# Antibody Fv mutations against the toxin CcdB

The starting design is an antibody Fv that has no reliably modelled position on its target, the bacterial toxin CcdB. Every structure and binding outcome here comes from computation, not experiment.

Target sequence: MNRFDVVRNGDSASQRRVPYLLIVQSELLADFPTHVVVPLIRQKGVGSTPASLLNPRFDIENETLVMFTQQLAGLPKRYLGKLVCNLEAQRNTIVRALDFLFDGI

Starting design: VH: EVKLVESGGGLVAPGGSLKLSCAASGFSFDTPYMSWVRQTPEKRLEWVAYILVLLGIKYYPDTVKGRFTISRDNAKNTLYLQMSSLKSEDTAIYYCIRANLFSAYWGQGTTLTVSS VL: DVLMTQTPLSLPVSLGDQASISCRSSQTLQNGLGIILLEWYLQKPGQSPKLLIYRASHRFSGVPDRFSGSGSGTDFTLKISRVEAEDLGVYYCFQGFYEQHTFGGGTKLEIK

Modelled complex:
Amino acid sequence: MNRFDVVRNGDSASQRRVPYLLIVQSELLADFPTHVVVPLIRQKGVGSTPASLLNPRFDIENETLVMFTQQLAGLPKRYLGKLVCNLEAQRNTIVRALDFLFDGI
Amino acid sequence: EVKLVESGGGLVAPGGSLKLSCAASGFSFDTPYMSWVRQTPEKRLEWVAYILVLLGIKYYPDTVKGRFTISRDNAKNTLYLQMSSLKSEDTAIYYCIRANLFSAYWGQGTTLTVSS
Amino acid sequence: DVLMTQTPLSLPVSLGDQASISCRSSQTLQNGLGIILLEWYLQKPGQSPKLLIYRASHRFSGVPDRFSGSGSGTDFTLKISRVEAEDLGVYYCFQGFYEQHTFGGGTKLEIK
């Protein structure tokens, strides 16, 4: 698993609501049993959440997904499905969203 | 403002069951997890369950696994802890917590006493 | 499970003293992003615990600047530069880095 990989959500109970997970933990030699991820949710599922620096959008498999940064979480590897793509080209947008979350709003 | 109000504590015989509730208000739905933590009479803090809010994934320590179930009703903005097969060592003040990487808000607690 | 060892267990002080509380974890609480998932709480008598410090070194909203947190890896410290009466109570460290969340045993800050 590489940083900024987009993987399918491996949890069948939440896949419809959260189709993808974005990996935000850097790839180190240490073997952690959990990964830091951010849910990618469908644009329709965000309701009144404003498009913002905190919640950037990405096109994944011809669908607009919202990085729901507020729901950043550690997940065991078993919840990480197949690799879909990598968002390294969008790293500045992702890092700015994480920085915005970390600085406290 | 974030407010968390626990309820449902009381006196229960060993082997009994009880369901705790935590009504949450004053917060948007984007918190990453909610948790139950208990404080024993010896003042130790012990985590007993957490749930990832969006994903619905639940975690428990071995001491309560199989006996306690955390759940959440999104429509009512309420967190639950269903407890069964209660033991004297489950006697504690139970706190509801709403948290992310940058904040944690605790309720005032509800007391469970397990005694014959 | 990750053991969280706090020292001292009791810290008697006079008002205005500097106080220092240590928390040591049996495993690193720092990921490859440099994110440290170590928190400090204060529980005053008759109250629930309140967050003071998150991510080892960041003061939570409303926490006075006389509180400071430091450390990385496995060794963490909470300092109070000038103890006030409102600072008395029990301090706990907490890790949420691993699936199994754990607290330290507590440090009671009390008047000599």
């Amino acid at each position: 698993m590489n940083r900024f990989d987009v993987v399918r959500n491996g949890d069948s109970a939440s896949q419809r609501r959260v189709p993808y997970l974005l990996i935000v933990q850097s790839e180190l030699l240490a073997d952690f049993p959990t990964h830091v991820v951010v849910p990618l949710i469908r644009q329709k599922g965000v309701g009144s959440t404003p498009a913002s620096l905190l919640n950037p959008r990405f096109d994944i498999e011809n669908e607009t997904l919202v990085m729901f940064t507020q729901q950043l979480a550690g997940l065991p590897k078993r919840y990480l499905g197949k690799l879909v793509c990598n968002l390294e080209a969008q790293r500045n947008t992702i890092v700015r969203a994480l920085d915005f979350l970390f600085d406290g709003i | 403002e974030v407010k968390l109000v626990e309820s449902g504590g009381g006196l229960v015989a060993p082997g009994g069951s009880l369901k705790l509730s935590c009504a949450a208000s004053g917060f948007s739905f984007d918190t990453p997890y909610m948790s139950w933590v208990r404080q024993t009479p010896e003042k130790r803090l012990e985590w007993v369950a957490y749930i990832l809010v969006l994903l619905g994934i639940k975690y428990y320590p071995d001491t309560v696994k199989g006996r306690f179930t955390i759940s959440r009703d999104n429509a009512k903005n309420t967190l639950y802890l269903q407890m069964s097969s209660l033991k004297s060592e489950d006697t504690a003040i139970y706190y509801c917590i709403r948290a992310n990487l940058f904040s944690a808000y605790w309720g005032q607690g509800t007391t469970l006493t397990v005694s014959s | 499970d990750v053991l969280m060892t706090q020292t001292p267990l009791s810290l008697p002080v006079s008002l205005g003293d500097q106080a220092s509380i240590s928390c040591r974890s049996s495993q690193t609480l720092q990921n490859g992003l440099g994110i440290i998932l170590l928190e400090w709480y204060l529980q005053k008598p008759g109250q629930s615990p309140k967050l003071l410090i998150y991510r080892a070194s960041h003061r939570f909203s409303g926490v006075p600047d006389r509180f400071s947190g430091s450390g990385s890896g496995t060794d963490f410290t909470l300092k109070i530069s000038r103890v006030e009466a409102e600072d008395l109570g029990v301090y706990y460290c907490f890790q949420g880095f691993y699936e199994q969340h754990t607290f330290g045993g507590g440090t009671k800050l009390e008047i000599k």

Residues are numbered sequentially along each chain, not by an antibody scheme. Each step mutates the working design, the best so far, and is compared with it.

## Step 1: heavy-chain L54S / light-chain R55L

What happens when CDR-H2 loses a leucine and CDR-L2 gains one?

Result: Predicted binding is weaker, so the starting design stays. Neither version has a dependable pose, which leaves the cause unknown.

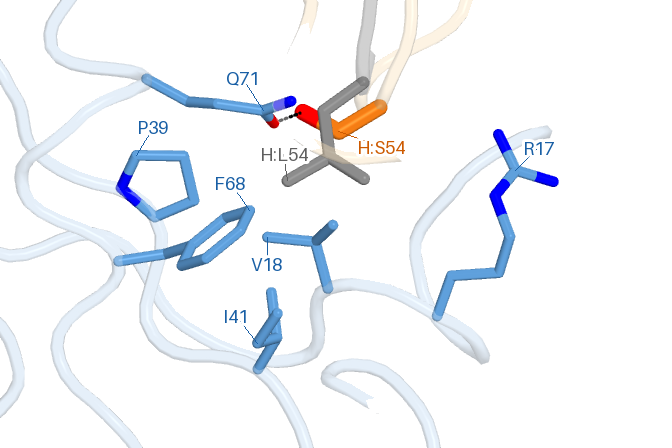
Heavy-chain L54S near target Arg17, Val18, Pro39 and Phe68, with the old side chain gray, the new one orange and target residues blue. Each close-up shows one of several predicted models, with close polar atoms joined by dashes; the description keeps to bonds found in a majority of the models.

## Step 2: heavy-chain P32T / light-chain G32I

How do branched residues fare in CDR-H1 and CDR-L1?

Result: They weaken predicted binding and are dropped. Replacing proline and glycine can alter loop shape, but the placement is too uncertain to explain the loss.

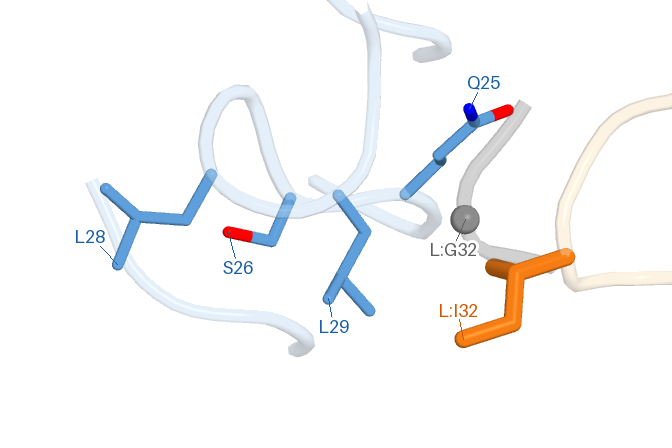
Light-chain G32I with target Gln25, Ser26, Leu28 and Leu29.

## Step 3: heavy-chain S28T/F29S

What follows from adding a methyl group and removing an aromatic ring in CDR-H1?

Result: Predicted binding is about the same, and the pair is not kept. Neither new residue contacts the target consistently.

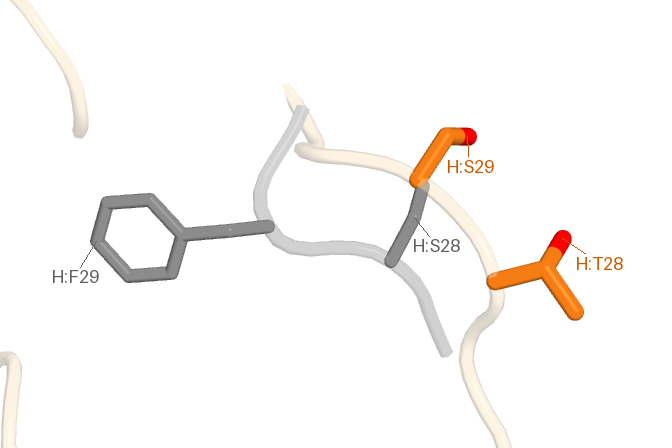
Heavy-chain S28T/F29S, with no target residue close enough to draw.

## Step 4: heavy-chain L55T / light-chain L33G

What if CDR-H2 and CDR-L1 each give up a leucine?

Result: The prediction is for weaker binding, so both leucines remain. Hydrophobic surface is lost, though no trustworthy pose shows whether that is the cause.

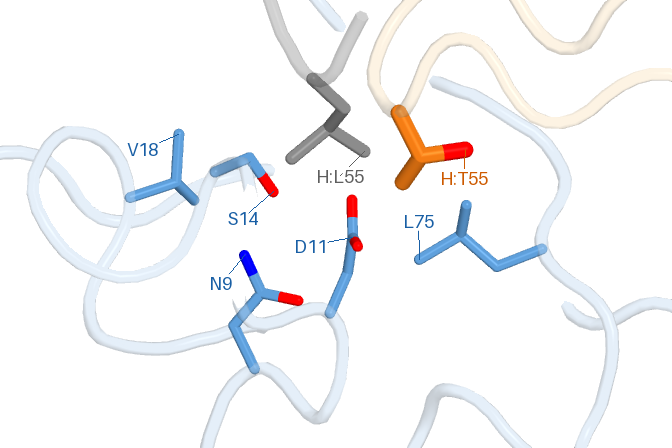
Heavy-chain L55T with target Asp11, Ser14, Val18 and Leu75.

## Step 5: heavy-chain L52G/L55Y

How does CDR-H2 respond to losing one side chain and enlarging another?

Result: Weaker predicted binding rules out this pair. The pose is still unresolved, so contacts offer no explanation.

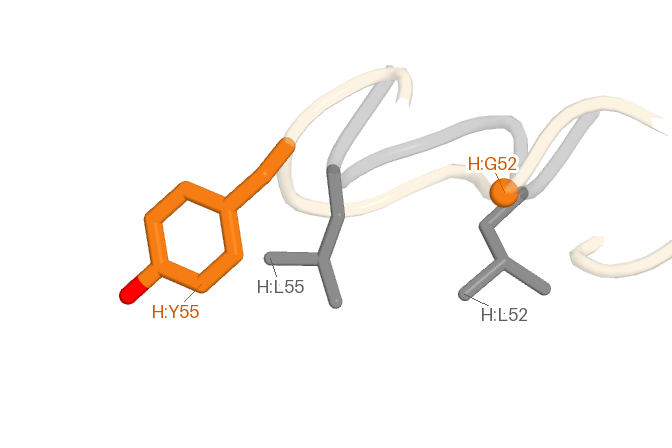
Heavy-chain L52G/L55Y, with no target residue within drawing range.

## Step 6: heavy-chain F29I / light-chain E99T

What comes of removing a ring from CDR-H1 and a charge from CDR-L3?

Result: Predicted binding is stronger, and this becomes the working design. Contacts can now be assigned: light-chain Thr99 grazes target Phe32, while heavy-chain Ile29 has no regular partner. Neutral threonine may suit that nonpolar neighbor better than glutamate, but neither mutation is tested alone.

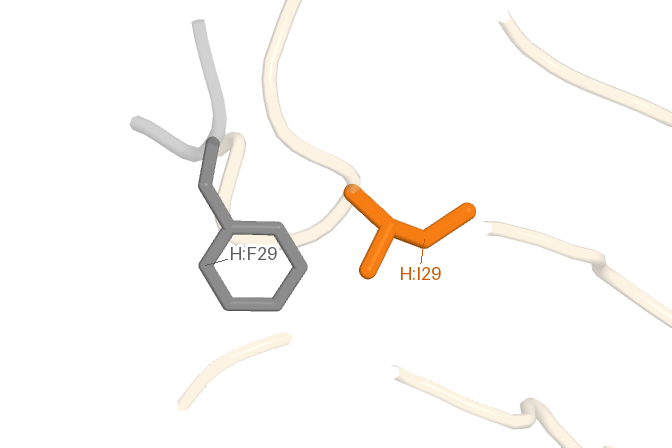
Heavy-chain F29I, with no target residue near enough to show.

## Step 7: light-chain L37S/F97A

What does shrinking two hydrophobic residues in CDR-L1 and CDR-L3 do?

Result: Predicted binding becomes much stronger, and both mutations are carried forward. Light-chain position 37 has no lasting contact either way, while position 97 trades a faint touch on target Glu27 for faint ones on Phe32 and Thr34.

Elsewhere, heavy-chain Ile29 and Ile57 now rest against target Phe68 and Asp11, respectively, and light-chain Asn31 meets target Phe32. Heavy-chain Leu52 leaves target Ala73, and light-chain Arg55 loses its hydrogen bond to the target Phe102 backbone. Less bulk may let the Fv settle differently.

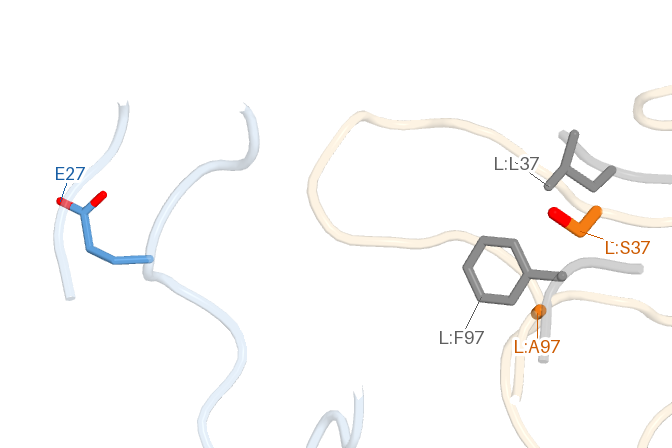
Light-chain L37S/F97A with target Glu27.

## Step 8: heavy-chain P32N / light-chain Q30A

What if CDR-H1 gains an amide while CDR-L1 loses one?

Result: Binding is predicted to be much weaker, and the pair is discarded. Heavy-chain Pro32 skims target Gln70, Gln71 and Leu72, whereas Asn32 skims only Gln71. Light-chain position 30 still grazes target Phe32. Heavy-chain Asp30 gains a salt bridge to target Arg17, apparently too little to offset changes that include heavy-chain Ile29 and Ile57 leaving target Phe68 and Asp11.

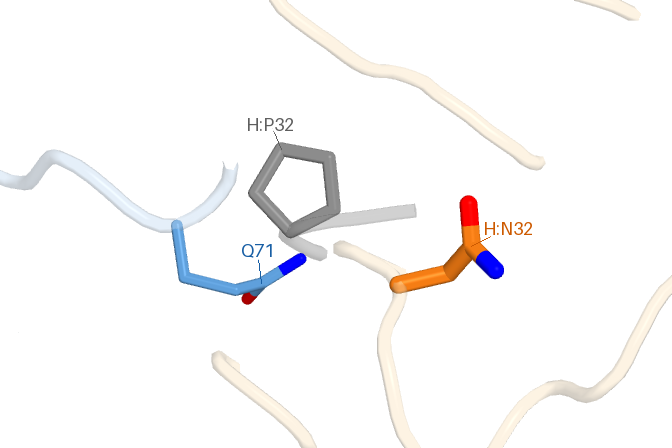
Heavy-chain P32N with target Gln71.

## Step 9: heavy-chain P32N/A99G

How does the same asparagine fare alongside a glycine in CDR-H3?

Result: Again predicted binding is far weaker, and the working design stands. Heavy-chain Asn32 only brushes target Gln71, and position 99 has no stable contact before or after. The salt bridge reappears, but heavy-chain Ile29 leaves target Phe68, and light-chain Leu33 and Tyr98 leave target Phe102 and Pro33. Looser loops could be responsible.

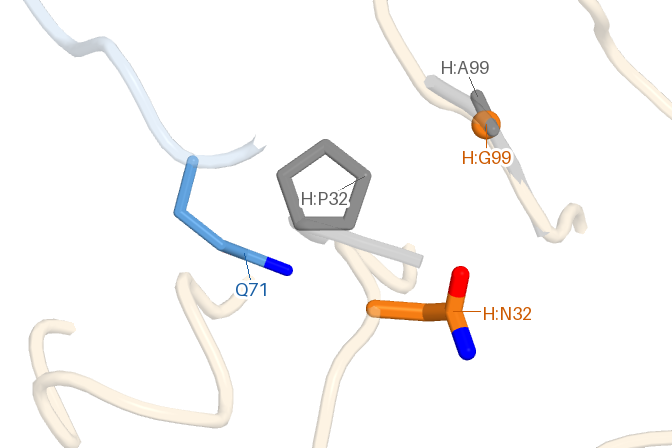
Heavy-chain P32N/A99G with target Gln71.

## Step 10: heavy-chain S28G/I57V

What is the effect of small trims in CDR-H1 and CDR-H2?

Result: Much weaker binding is predicted, so neither is kept. Heavy-chain Ile57 spans target Asp11 and Tyr79, but the shorter valine reaches only Tyr79. Heavy-chain position 28 stays off the interface, although glycine there could contribute by adding flexibility.

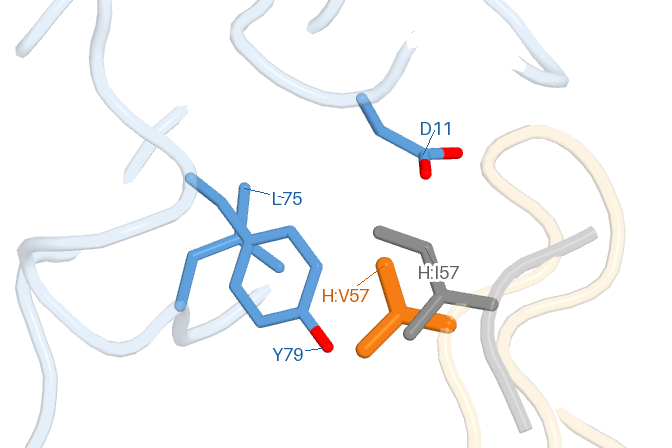
Heavy-chain I57V with target Asp11, Leu75 and Tyr79.

## Step 11: heavy-chain L54Q/Y59L

What happens when CDR-H2 takes on an amide and sheds a ring?

Result: The variant is set aside, with far weaker predicted binding. Heavy-chain Leu54 nestles among target Val18, Pro39, Phe68 and Gln71, its backbone hydrogen-bonded to Arg17. Glutamine adds a backbone hydrogen bond to Gln71 but loses Val18 and Pro39, suggesting a poor match for this largely nonpolar patch. Heavy-chain Leu59 also gives up tyrosine's packing on target Pro76 and merely brushes Tyr79.

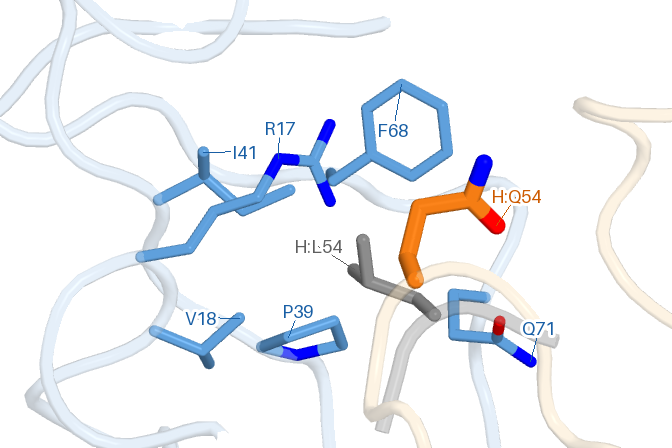
Heavy-chain L54Q with target Arg17, Val18, Pro39, Phe68 and Gln71.

## Step 12: heavy-chain L54G/Y59V

And with smaller residues at those two positions?

Result: Predicted binding is much weaker, and the pair is rejected. The Fv no longer has a well-defined pose. Glycine cannot fill the space of heavy-chain Leu54, and valine lacks the reach of Tyr59, so lost packing is a plausible cause.

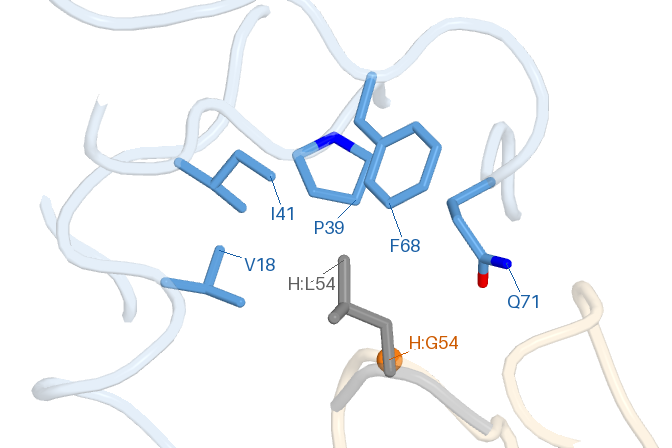
Heavy-chain L54G, laid onto the earlier pose, with target Val18, Pro39, Phe68 and Gln71.

## Step 13: heavy-chain G56S / light-chain T28M

How do modest enlargements in CDR-H2 and CDR-L1 fare?

Result: Predicted binding weakens, leaving the working design in place. Heavy-chain position 56 grazes target Arg17 either way, and light-chain Met28 loses threonine's faint contact with target Phe32. Heavy-chain Leu55 and Ile57 actually gain packing, so the contacts explain little.

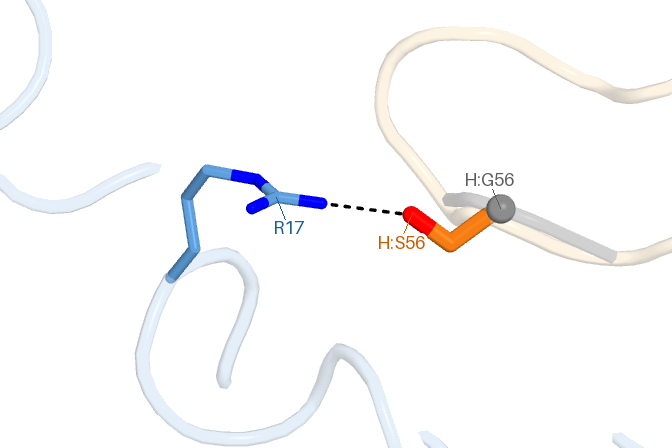
Heavy-chain G56S with target Arg17.

## Step 14: heavy-chain I29S/P32N

What do two polar substitutions within CDR-H1 do?

Result: Stronger predicted binding makes this the working design. Heavy-chain Ser29 gives up isoleucine's contact with target Phe68, but Asn32 now hydrogen-bonds to the target Gln70 backbone, which proline's side chain cannot do. Heavy-chain Leu101 gains target Leu101, while light-chain Leu33 leaves target Phe102. Asn32 lacks this bond in steps 8 and 9, so its value appears to depend on the accompanying mutation.

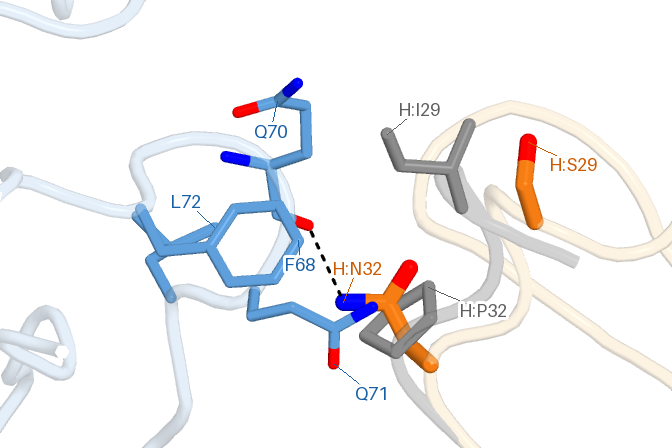
Heavy-chain I29S/P32N with target Phe68, Gln70, Gln71 and Leu72.

## Step 15: heavy-chain T31R / light-chain N31P

What follows from an arginine in CDR-H1 and a proline in CDR-L1?

Result: Far weaker predicted binding means neither is adopted. Heavy-chain position 31 keeps its backbone hydrogen bond to target Gln71. Light-chain Pro31, however, loses asparagine's packing on target Phe32 and Val36, and neighboring Gly32 loses its backbone hydrogen bond with target Ser26. Proline may distort this loop.

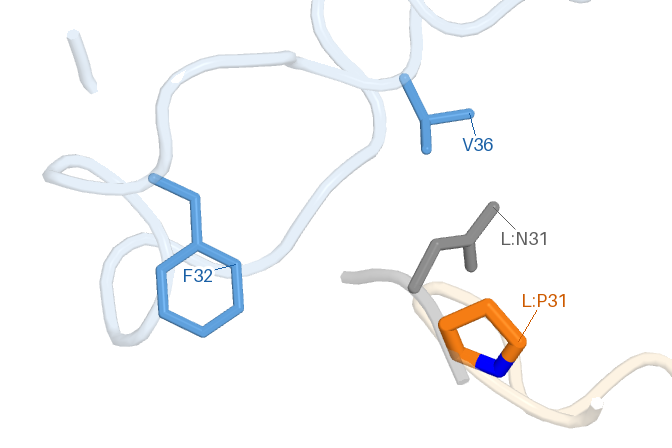
Light-chain N31P with target Phe32 and Val36.

## Step 16: heavy-chain G56L / light-chain Y54A

What if CDR-H2 gains bulk while the light-chain framework loses some?

Result: Predicted binding is essentially unchanged, and the working design is retained. Heavy-chain Leu56 lies against target Ala13 and Ser14, where glycine only grazed Arg17. Light-chain position 54 stays out of contact. Gains and losses may cancel: heavy-chain Leu55 adds contacts, but Leu54 trades its hydrogen bond to target Arg17 for packing, and Leu101 loses target Leu101.

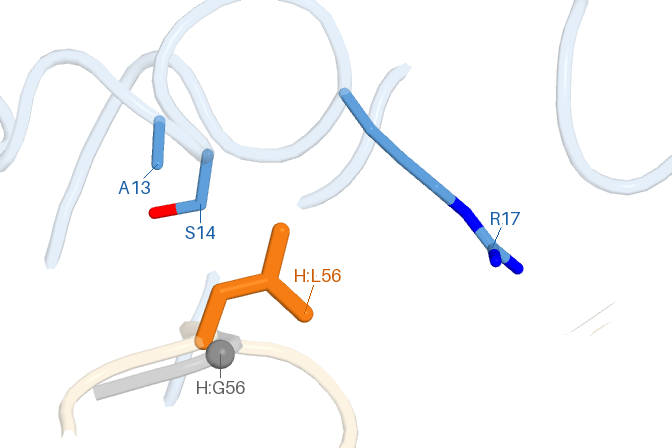
Heavy-chain G56L with target Ala13, Ser14 and Arg17.

## Step 17: light-chain G32V/R55I

How do branched hydrophobic residues fare in CDR-L1 and CDR-L2?

Result: Predicted binding is much weaker, and the pair is dropped. Light-chain Val32 touches target Gln25 but forfeits glycine's backbone-to-backbone hydrogen bond with Ser26. Light-chain Ile55 loses arginine's packing on target Phe102. Steps 1 and 2 also fit a need for glycine's flexibility and arginine's length, though neither position is isolated.

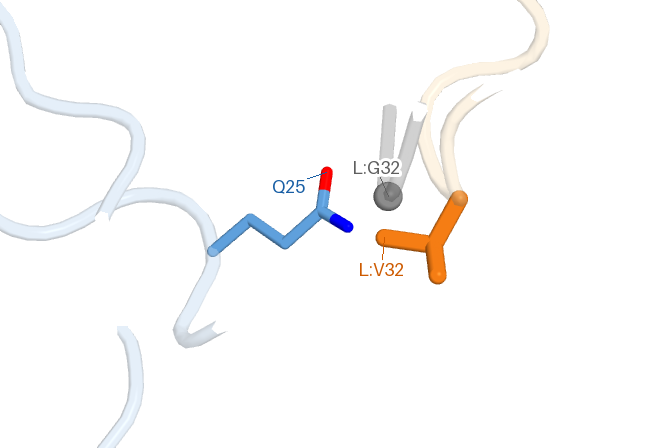
Light-chain G32V with target Gln25.

## The final design

The best design comes from step 14. It differs from the start by heavy-chain F29S/P32N and light-chain L37S/F97A/E99T, with much stronger predicted binding and a confidently modelled interface.

Final design: VH: EVKLVESGGGLVAPGGSLKLSCAASGFSSDTNYMSWVRQTPEKRLEWVAYILVLLGIKYYPDTVKGRFTISRDNAKNTLYLQMSSLKSEDTAIYYCIRANLFSAYWGQGTTLTVSS VL: DVLMTQTPLSLPVSLGDQASISCRSSQTLQNGLGIISLEWYLQKPGQSPKLLIYRASHRFSGVPDRFSGSGSGTDFTLKISRVEAEDLGVYYCFQGAYTQHTFGGGTKLEIK

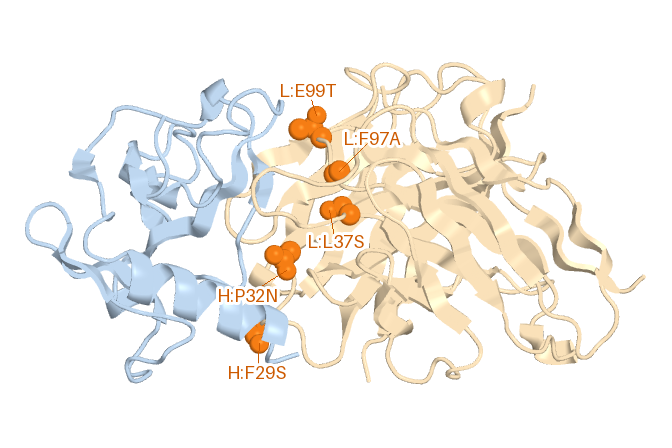
The final complex, with the target pale blue, the binder pale orange and side chains changed from the start as orange spheres.

## What CcdB wants from a binder

The predictions favor hydrophobic bulk in CDR-H2. Heavy-chain Leu54 covers target Val18, Pro39 and Phe68, Leu55 meets Val18 and Leu75, Ile57 spans Asp11 and Tyr79, and Tyr59 rests on Pro76.

The target's helical Leu101 and Phe102 take nonpolar packing from heavy-chain Leu101 and Phe102, with light-chain Ile35 and the long Arg55 side chain also against target Phe102. Light-chain Asn31, Leu33 and Tyr98 together cover target Val24, Phe32, Pro33 and Val36, while the neutral Thr99 meets target Pro76.

Modelled hydrogen bonds rely on backbone geometry. The backbones of heavy-chain Thr31 and Leu54 and light-chain Gly32 engage target Gln71, Arg17 and Ser26, respectively. Heavy-chain Asn32, favored alongside Ser29, reaches the target Gln70 backbone.

Since all mutations come in pairs, single-position preferences remain inferences. The predictions favor small residues at light-chain positions 37 and 97 together. They argue against shorter or polar replacements for the CDR-H2 packing residues, and against proline at light-chain 31, branched residues at light-chain 32 or shorter ones at light-chain 55.